Interviewer: What is the target?

Designer: A Streptomyces protein of the nitroreductase/quinone reductase family, possibly just one domain of it. The binder is a helical minibinder of 65 residues.

Interviewer: The target sequence is: MLIATVVLTTTGHRTGLTRNTPVCAHLGPDGSRLIVASNFGKTHHPAWSTNLLHTPNATITTGSSTIPVTAHLLTDQQKERHRDRILAALPVYDTYVARAQREIRVFHLTPQLQLLNH

The binder starts as: MSEIEKMIIKLIIEGGKENKTTEEVADLYAAWVDKNHPEEEDEADALFQYYLAQYAKYLKRKAAQ

Where does it sit?

Designer: Its third helix lies across target strands carrying Ile3 and Pro22 to Cys24, and reaches the loops around Phe40 and Pro91. Its second helix meets the target's Phe40, Lys42, Thr95 and Arg99. Every structure and outcome here is a prediction, with no measured affinity behind it.

Interviewer: What happens with leucine in place of Ala46 and tyrosine in place of Ala53, both in the binder's third helix?

Designer: That design ranks far worse and has no reliable placement. Ala46 originally nestles against the target's Pro22 and Val23, while Ala53 grazes Ile3, Ala88 and Pro91. Larger side chains may not fit, though either swap could be responsible.

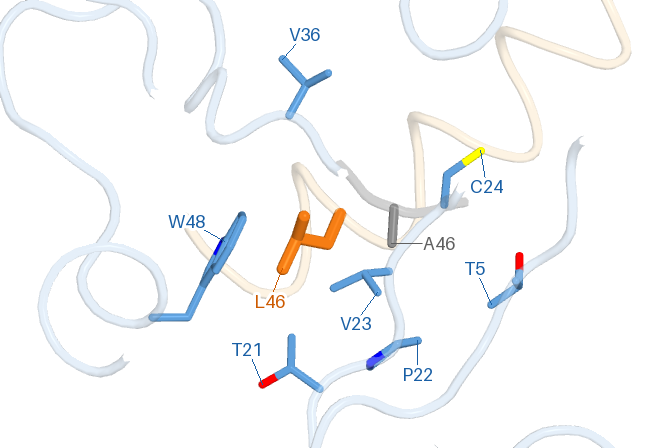
Leucine in place of binder Ala46 near target Pro22, Val23 and Cys24, with the old side chain gray, the new orange and target residues blue. In every panel, a dashed line is a polar contact in that particular model; some don't hold up in repeat predictions, and the text doesn't count them.

Interviewer: And histidine in place of the binder's Asp45?

Designer: It also ranks far worse. Asp45 hydrogen-bonds to the target's Ser38 and Asn39 backbone and rests against Phe40. Histidine keeps the Ser38 bond but trades the backbone bond to Asn39 for one to Phe40. Binder Gln49 loses its bonds to target Val36 and Ser38, suggesting that the ring disturbs its neighbours.

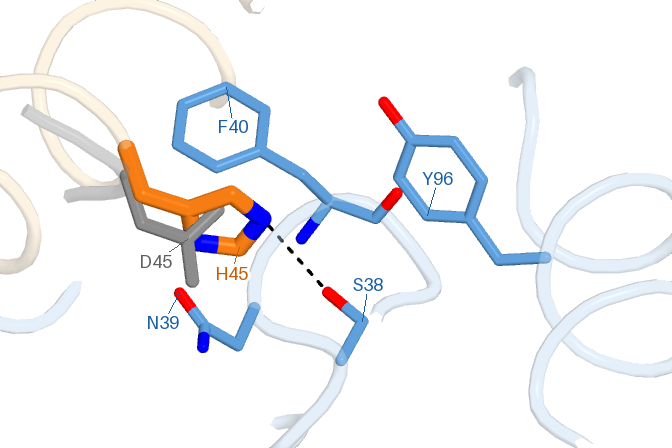
Histidine in place of binder Asp45, beside target Ser38, Asn39 and Phe40.

Interviewer: What about proline in place of Glu23, in the second helix, with serine in place of Ala53?

Designer: This ranks better and becomes the best design so far. Proline keeps glutamate's contact with the target's Thr95 and adds Val92, while serine settles against Ala89. Proline often suits the start of a helix, and serine adds little bulk, but this pairing cannot separate their effects.

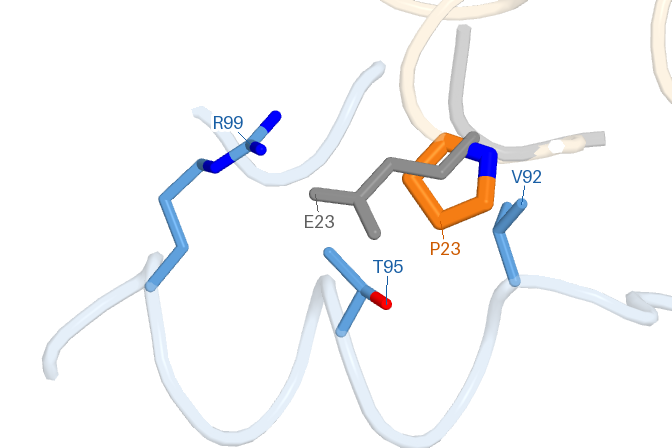
Proline in place of binder Glu23, near target Val92, Thr95 and Arg99.

Interviewer: With both carried forward, how does tyrosine in place of Asp45 do?

Designer: Far worse than the best design so far. Tyrosine retains the target's Ser38 and Phe40 but loses the Asn39 backbone bond. As with histidine, binder Val33 leaves target Phe40 and binder Gln49 lets go of target Val36. A ring seems too bulky here.

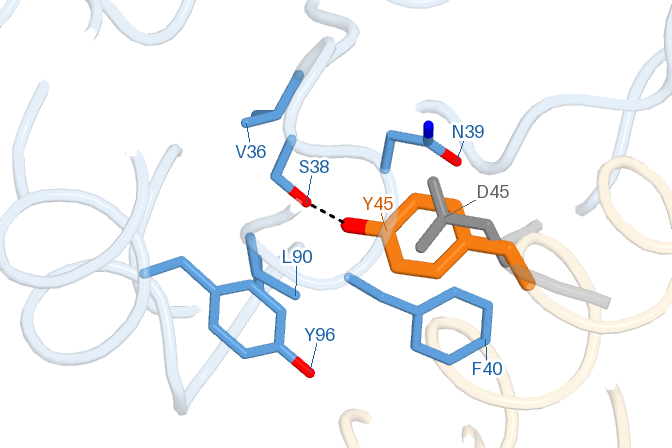
Tyrosine in place of binder Asp45, with target Ser38, Asn39, Phe40 and Tyr96.

Interviewer: Suppose the binder has alanine in place of Ile12 and glutamine in place of Tyr50?

Designer: The design ranks worse. Position 12, in the first helix, has no lasting target contact either way. Tyr50 lies against the target's Ile3 and Ala4, whereas glutamine hydrogen-bonds to Thr5. Those bonds may not repay the lost nonpolar contact, or shrinking Ile12 may loosen the binder's fold.

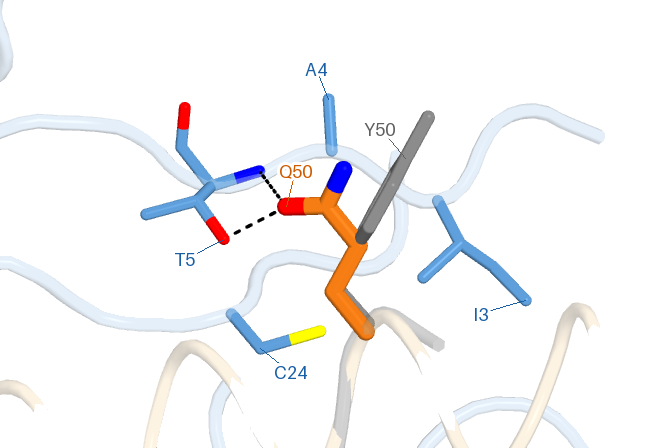
Glutamine in place of binder Tyr50, beside target Ile3, Ala4 and Thr5.

Interviewer: How about serine in place of Ala46 and threonine in place of Gln49?

Designer: Together they rank far worse, leaving the binder's position uncertain. Gln49 had touched the target's Cys24 and hydrogen-bonded to Ser38 and the Val36 backbone. Threonine is probably too short for that, and serine brings a hydroxyl to the nonpolar Pro22 and Val23 patch. Either could hurt.

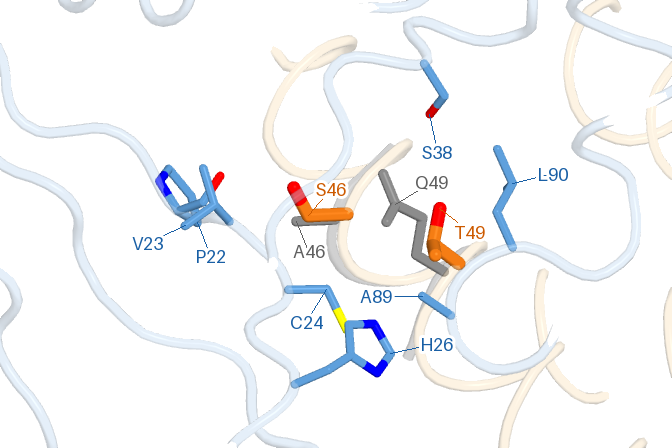
Serine and threonine in place of binder Ala46 and Gln49, overlaid on the earlier pose near target Pro22, Cys24 and Ser38.

Interviewer: What does proline in place of Ile4, in the first helix, do?

Designer: It ranks better, so it joins the best design so far. Neither residue has a sustained target contact. Elsewhere, binder Phe48 gains the target's Phe40 and Tyr96, and binder Ala26 gains Val92, while some contacts lapse, including binder Gln49's bond to Ser38. The effect looks indirect, and the contacts don't reveal its cause.

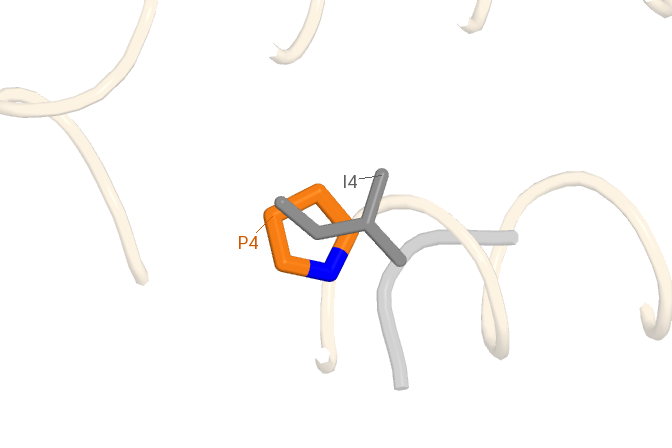
Proline in place of binder Ile4, with no target residue near enough to show.

Interviewer: And valine in place of Asp45?

Designer: The ranking is about the same, and aspartate stays. Valine gives up the hydrogen bonds but sits against the target's Asn39 and Phe40. Binder Gln49 switches its bond from target Val36 to Ser38. Apparently a compact nonpolar side chain can stand in, so size may matter more than charge.

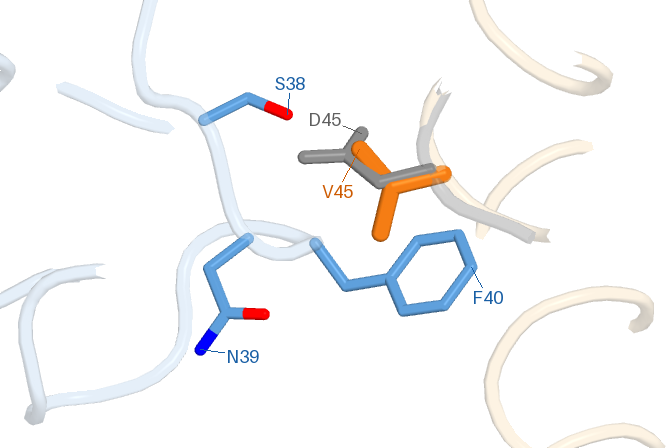
Valine in place of binder Asp45, next to target Ser38, Asn39 and Phe40.

Interviewer: What if glutamate returns in place of Pro23?

Designer: That ranks better and is now the best design so far. Proline was touching only the target's Val92; glutamate hydrogen-bonds to Thr95, a plausible source of the gain. Binder Tyr50 also reaches target Met1. This hints that serine drove the earlier paired improvement, although Pro4 has since changed the background.

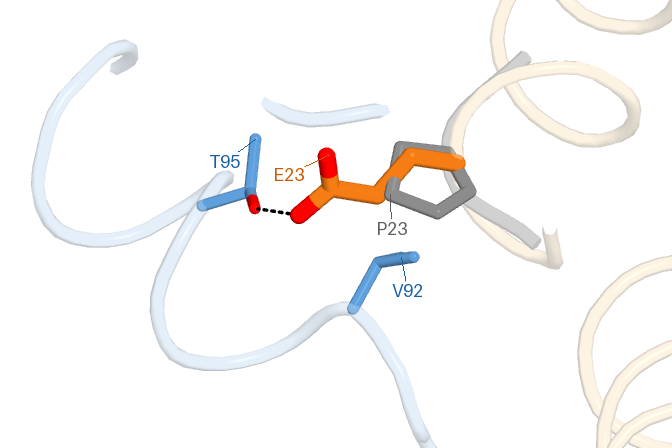
Glutamate in place of binder Pro23, near target Val92 and Thr95.

Interviewer: How does lysine in place of Ser53 fare?

Designer: It ranks worse. Serine by now only brushes the target's Ile3, Ala88 and Pro91. Lysine leans on Ile3 and bonds to the Ala88 backbone, but binder Tyr50 loses target Met1 and Ala4, and binder Gln49 loses Leu90. The long side chain seems to gain contacts at its neighbours' expense.

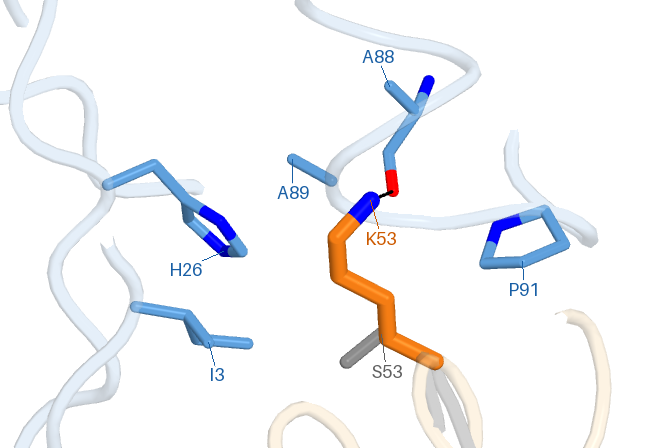
Lysine in place of binder Ser53, among target Ile3, Ala88 and Pro91.

Interviewer: What about leucine in place of Gln49 with tryptophan in place of Leu52?

Designer: The pair ranks far worse, and no dependable complex emerges. Leucine cannot make glutamine's hydrogen bond to the target's Val36 backbone, and tryptophan may be oversized where Leu52 fits against Pro91 and Val92. Neither explanation is isolated.

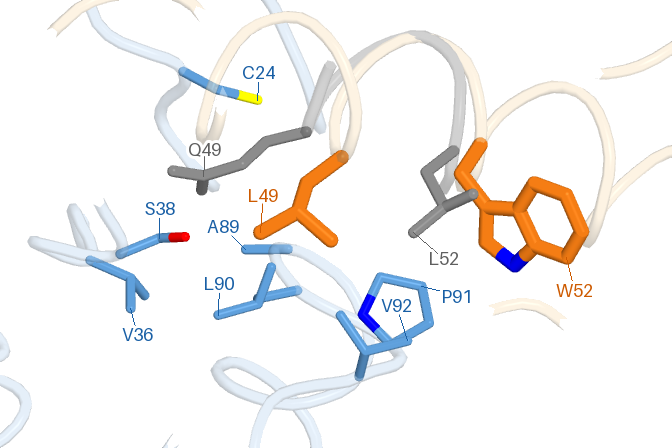
Leucine and tryptophan in place of binder Gln49 and Leu52, overlaid on the earlier pose near target Val36, Pro91 and Val92.

Interviewer: And glutamine in place of Glu43, early in the third helix?

Designer: The ranking hardly moves, so glutamate remains. Both lie against the target's Pro22, which suggests that this contact depends on their shared shape and needs no charge.

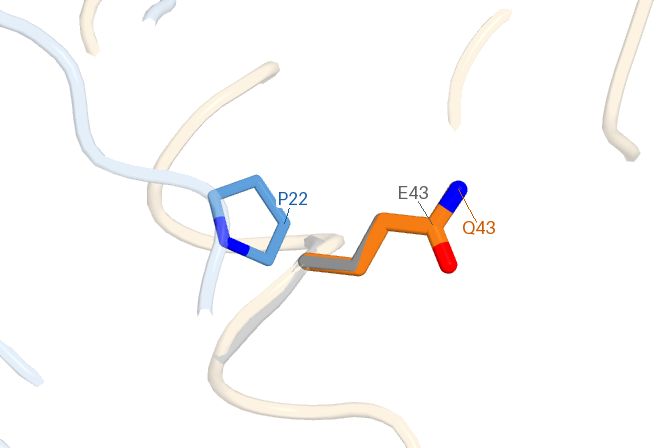
Glutamine in place of binder Glu43, beside target Pro22.

Interviewer: What comes of asparagine in place of Asp42 and phenylalanine in place of Leu52?

Designer: A design that ranks far worse. Asparagine preserves the contact with the target's Thr21. Phenylalanine keeps Pro91 but loses Val92, as does binder Ala26, and binder Gln49 leaves Leu90. A poor fit of the ring against that loop is plausible, though the lost charge at 42 could contribute.

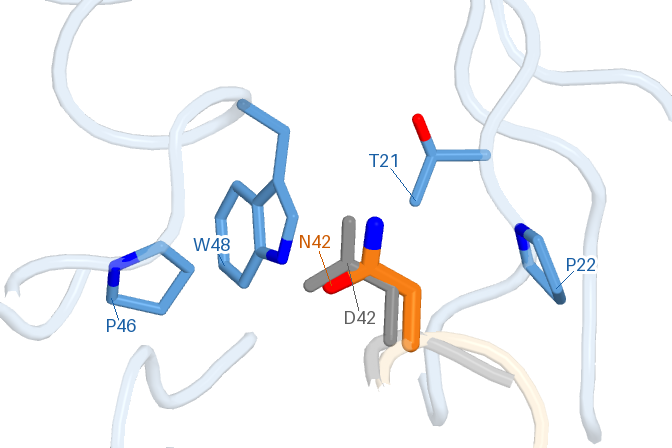
Asparagine in place of binder Asp42, near target Thr21, Pro22 and Trp48.

Interviewer: How about glutamate in place of Asp34, in the second helix?

Designer: It ranks about level and is not carried forward. Either acid forms a salt bridge with the target's Lys42, whose flexible side chain can probably accommodate the extra length.

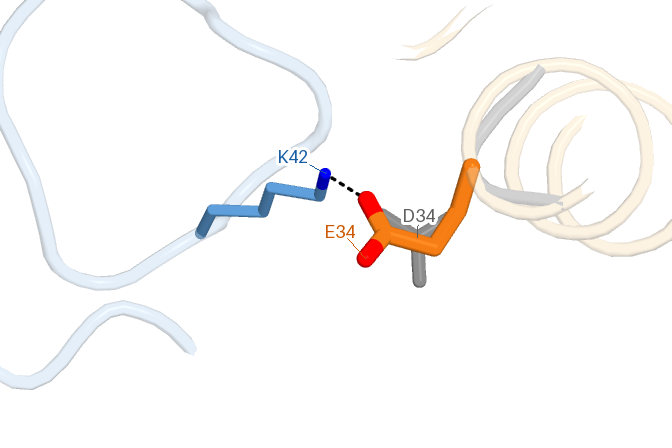
Glutamate in place of binder Asp34, with target Lys42.

Interviewer: And valine in place of Ala44 with serine in place of Tyr50?

Designer: That combination ranks far worse. Valine touches the target's Phe40 just as alanine does. Tyr50, however, covers target Met1, Ile3, Ala4 and Thr5, while serine merely skims Thr5 and Cys24. Binder Asp45 also loses its bond to target Ser38. Removing the ring is the likelier cause, but valine, a poorer helix former, may share the blame.

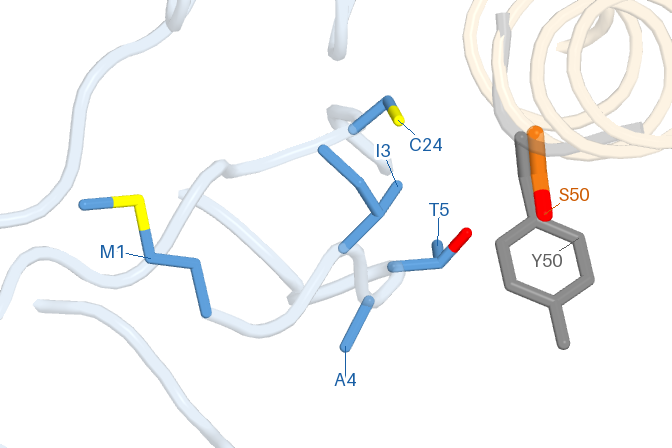
Serine in place of binder Tyr50, near target Met1, Ile3, Ala4 and Thr5.

Interviewer: What happens with serine in place of Asp45 and valine in place of Ala46?

Designer: Far worse is how that ranks. Serine keeps the target's Phe40 but loses aspartate's hydrogen bonds. Valine adds Thr5 to the Pro22 and Val23 contacts, yet binder Asp42 and Glu43 lose target Thr21 and Pro22. Since Val45 does without those bonds, crowding at 46 is a reasonable suspect, though unproven.

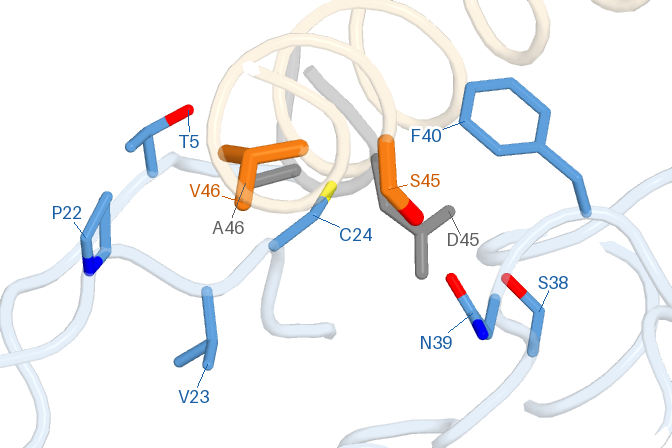
Serine and valine in place of binder Asp45 and Ala46, near target Pro22, Val23, Ser38 and Phe40.

Interviewer: And glycine in place of Gln49?

Designer: This swap alone ranks far worse. Glutamine fits against the target's Cys24 and Leu90 and bonds to the Val36 backbone; glycine scarcely reaches Cys24 and Ala89. It probably leaves a hollow in the middle of the interface and may also destabilize the helix.

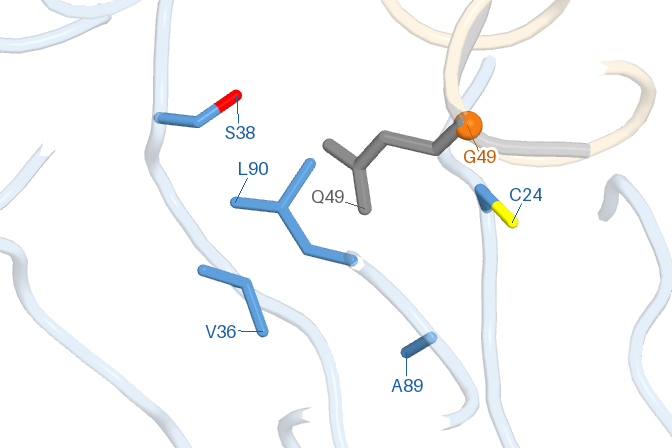
Glycine in place of binder Gln49, among target Cys24, Val36 and Leu90.

Interviewer: Which design is best overall?

Designer: The one with proline in place of Ile4 and serine in place of Ala53, with Glu23 restored. It ranks far better than the start, and its interface is predicted with confidence.

Its sequence is: MSEPEKMIIKLIIEGGKENKTTEEVADLYAAWVDKNHPEEEDEADALFQYYLSQYAKYLKRKAAQ

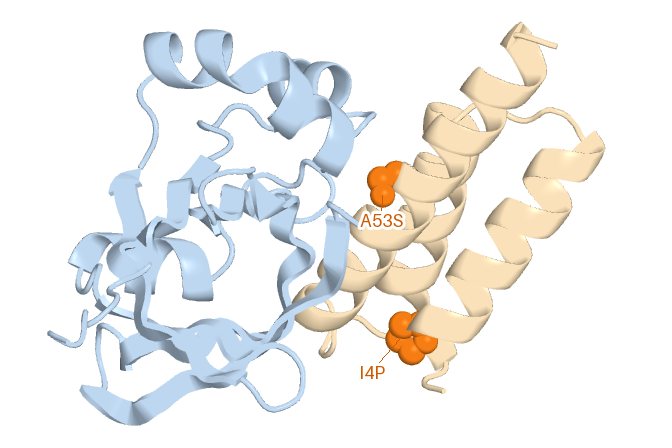
The final complex, with the target pale blue, the binder pale orange and side chains that differ from the start as orange spheres.

Interviewer: So what does this target want from a binder?

Designer: The predictions favor a closely fitted third helix. Gln49 is central, long enough to reach the target's Cys24 and Leu90 and polar enough to bond to Val36. Position 45 needs a compact side chain at the Ser38 loop, either aspartate or valine. Paired swaps suggest keeping little Ala46 against the target's Pro22 and Val23, aromatic Tyr50 over Met1 to Thr5, and Leu52 against Pro91 and Val92.

Around these, the favored design surrounds target Phe40 with Tyr29, Ala30, Val33, Ala44 and Phe48. Its acids supply the polar edge: Glu23 to target Thr95, Asp27 to Arg99, and Asp34 and Glu41 to Lys42. Small Ser53 and the distant Pro4 complete it.

Avoid rings at 45, lysine at 53 and removing the side chain at 49, and be wary of added bulk at 46 or 52. In these models, a new contact seldom pays when it displaces the ones around it.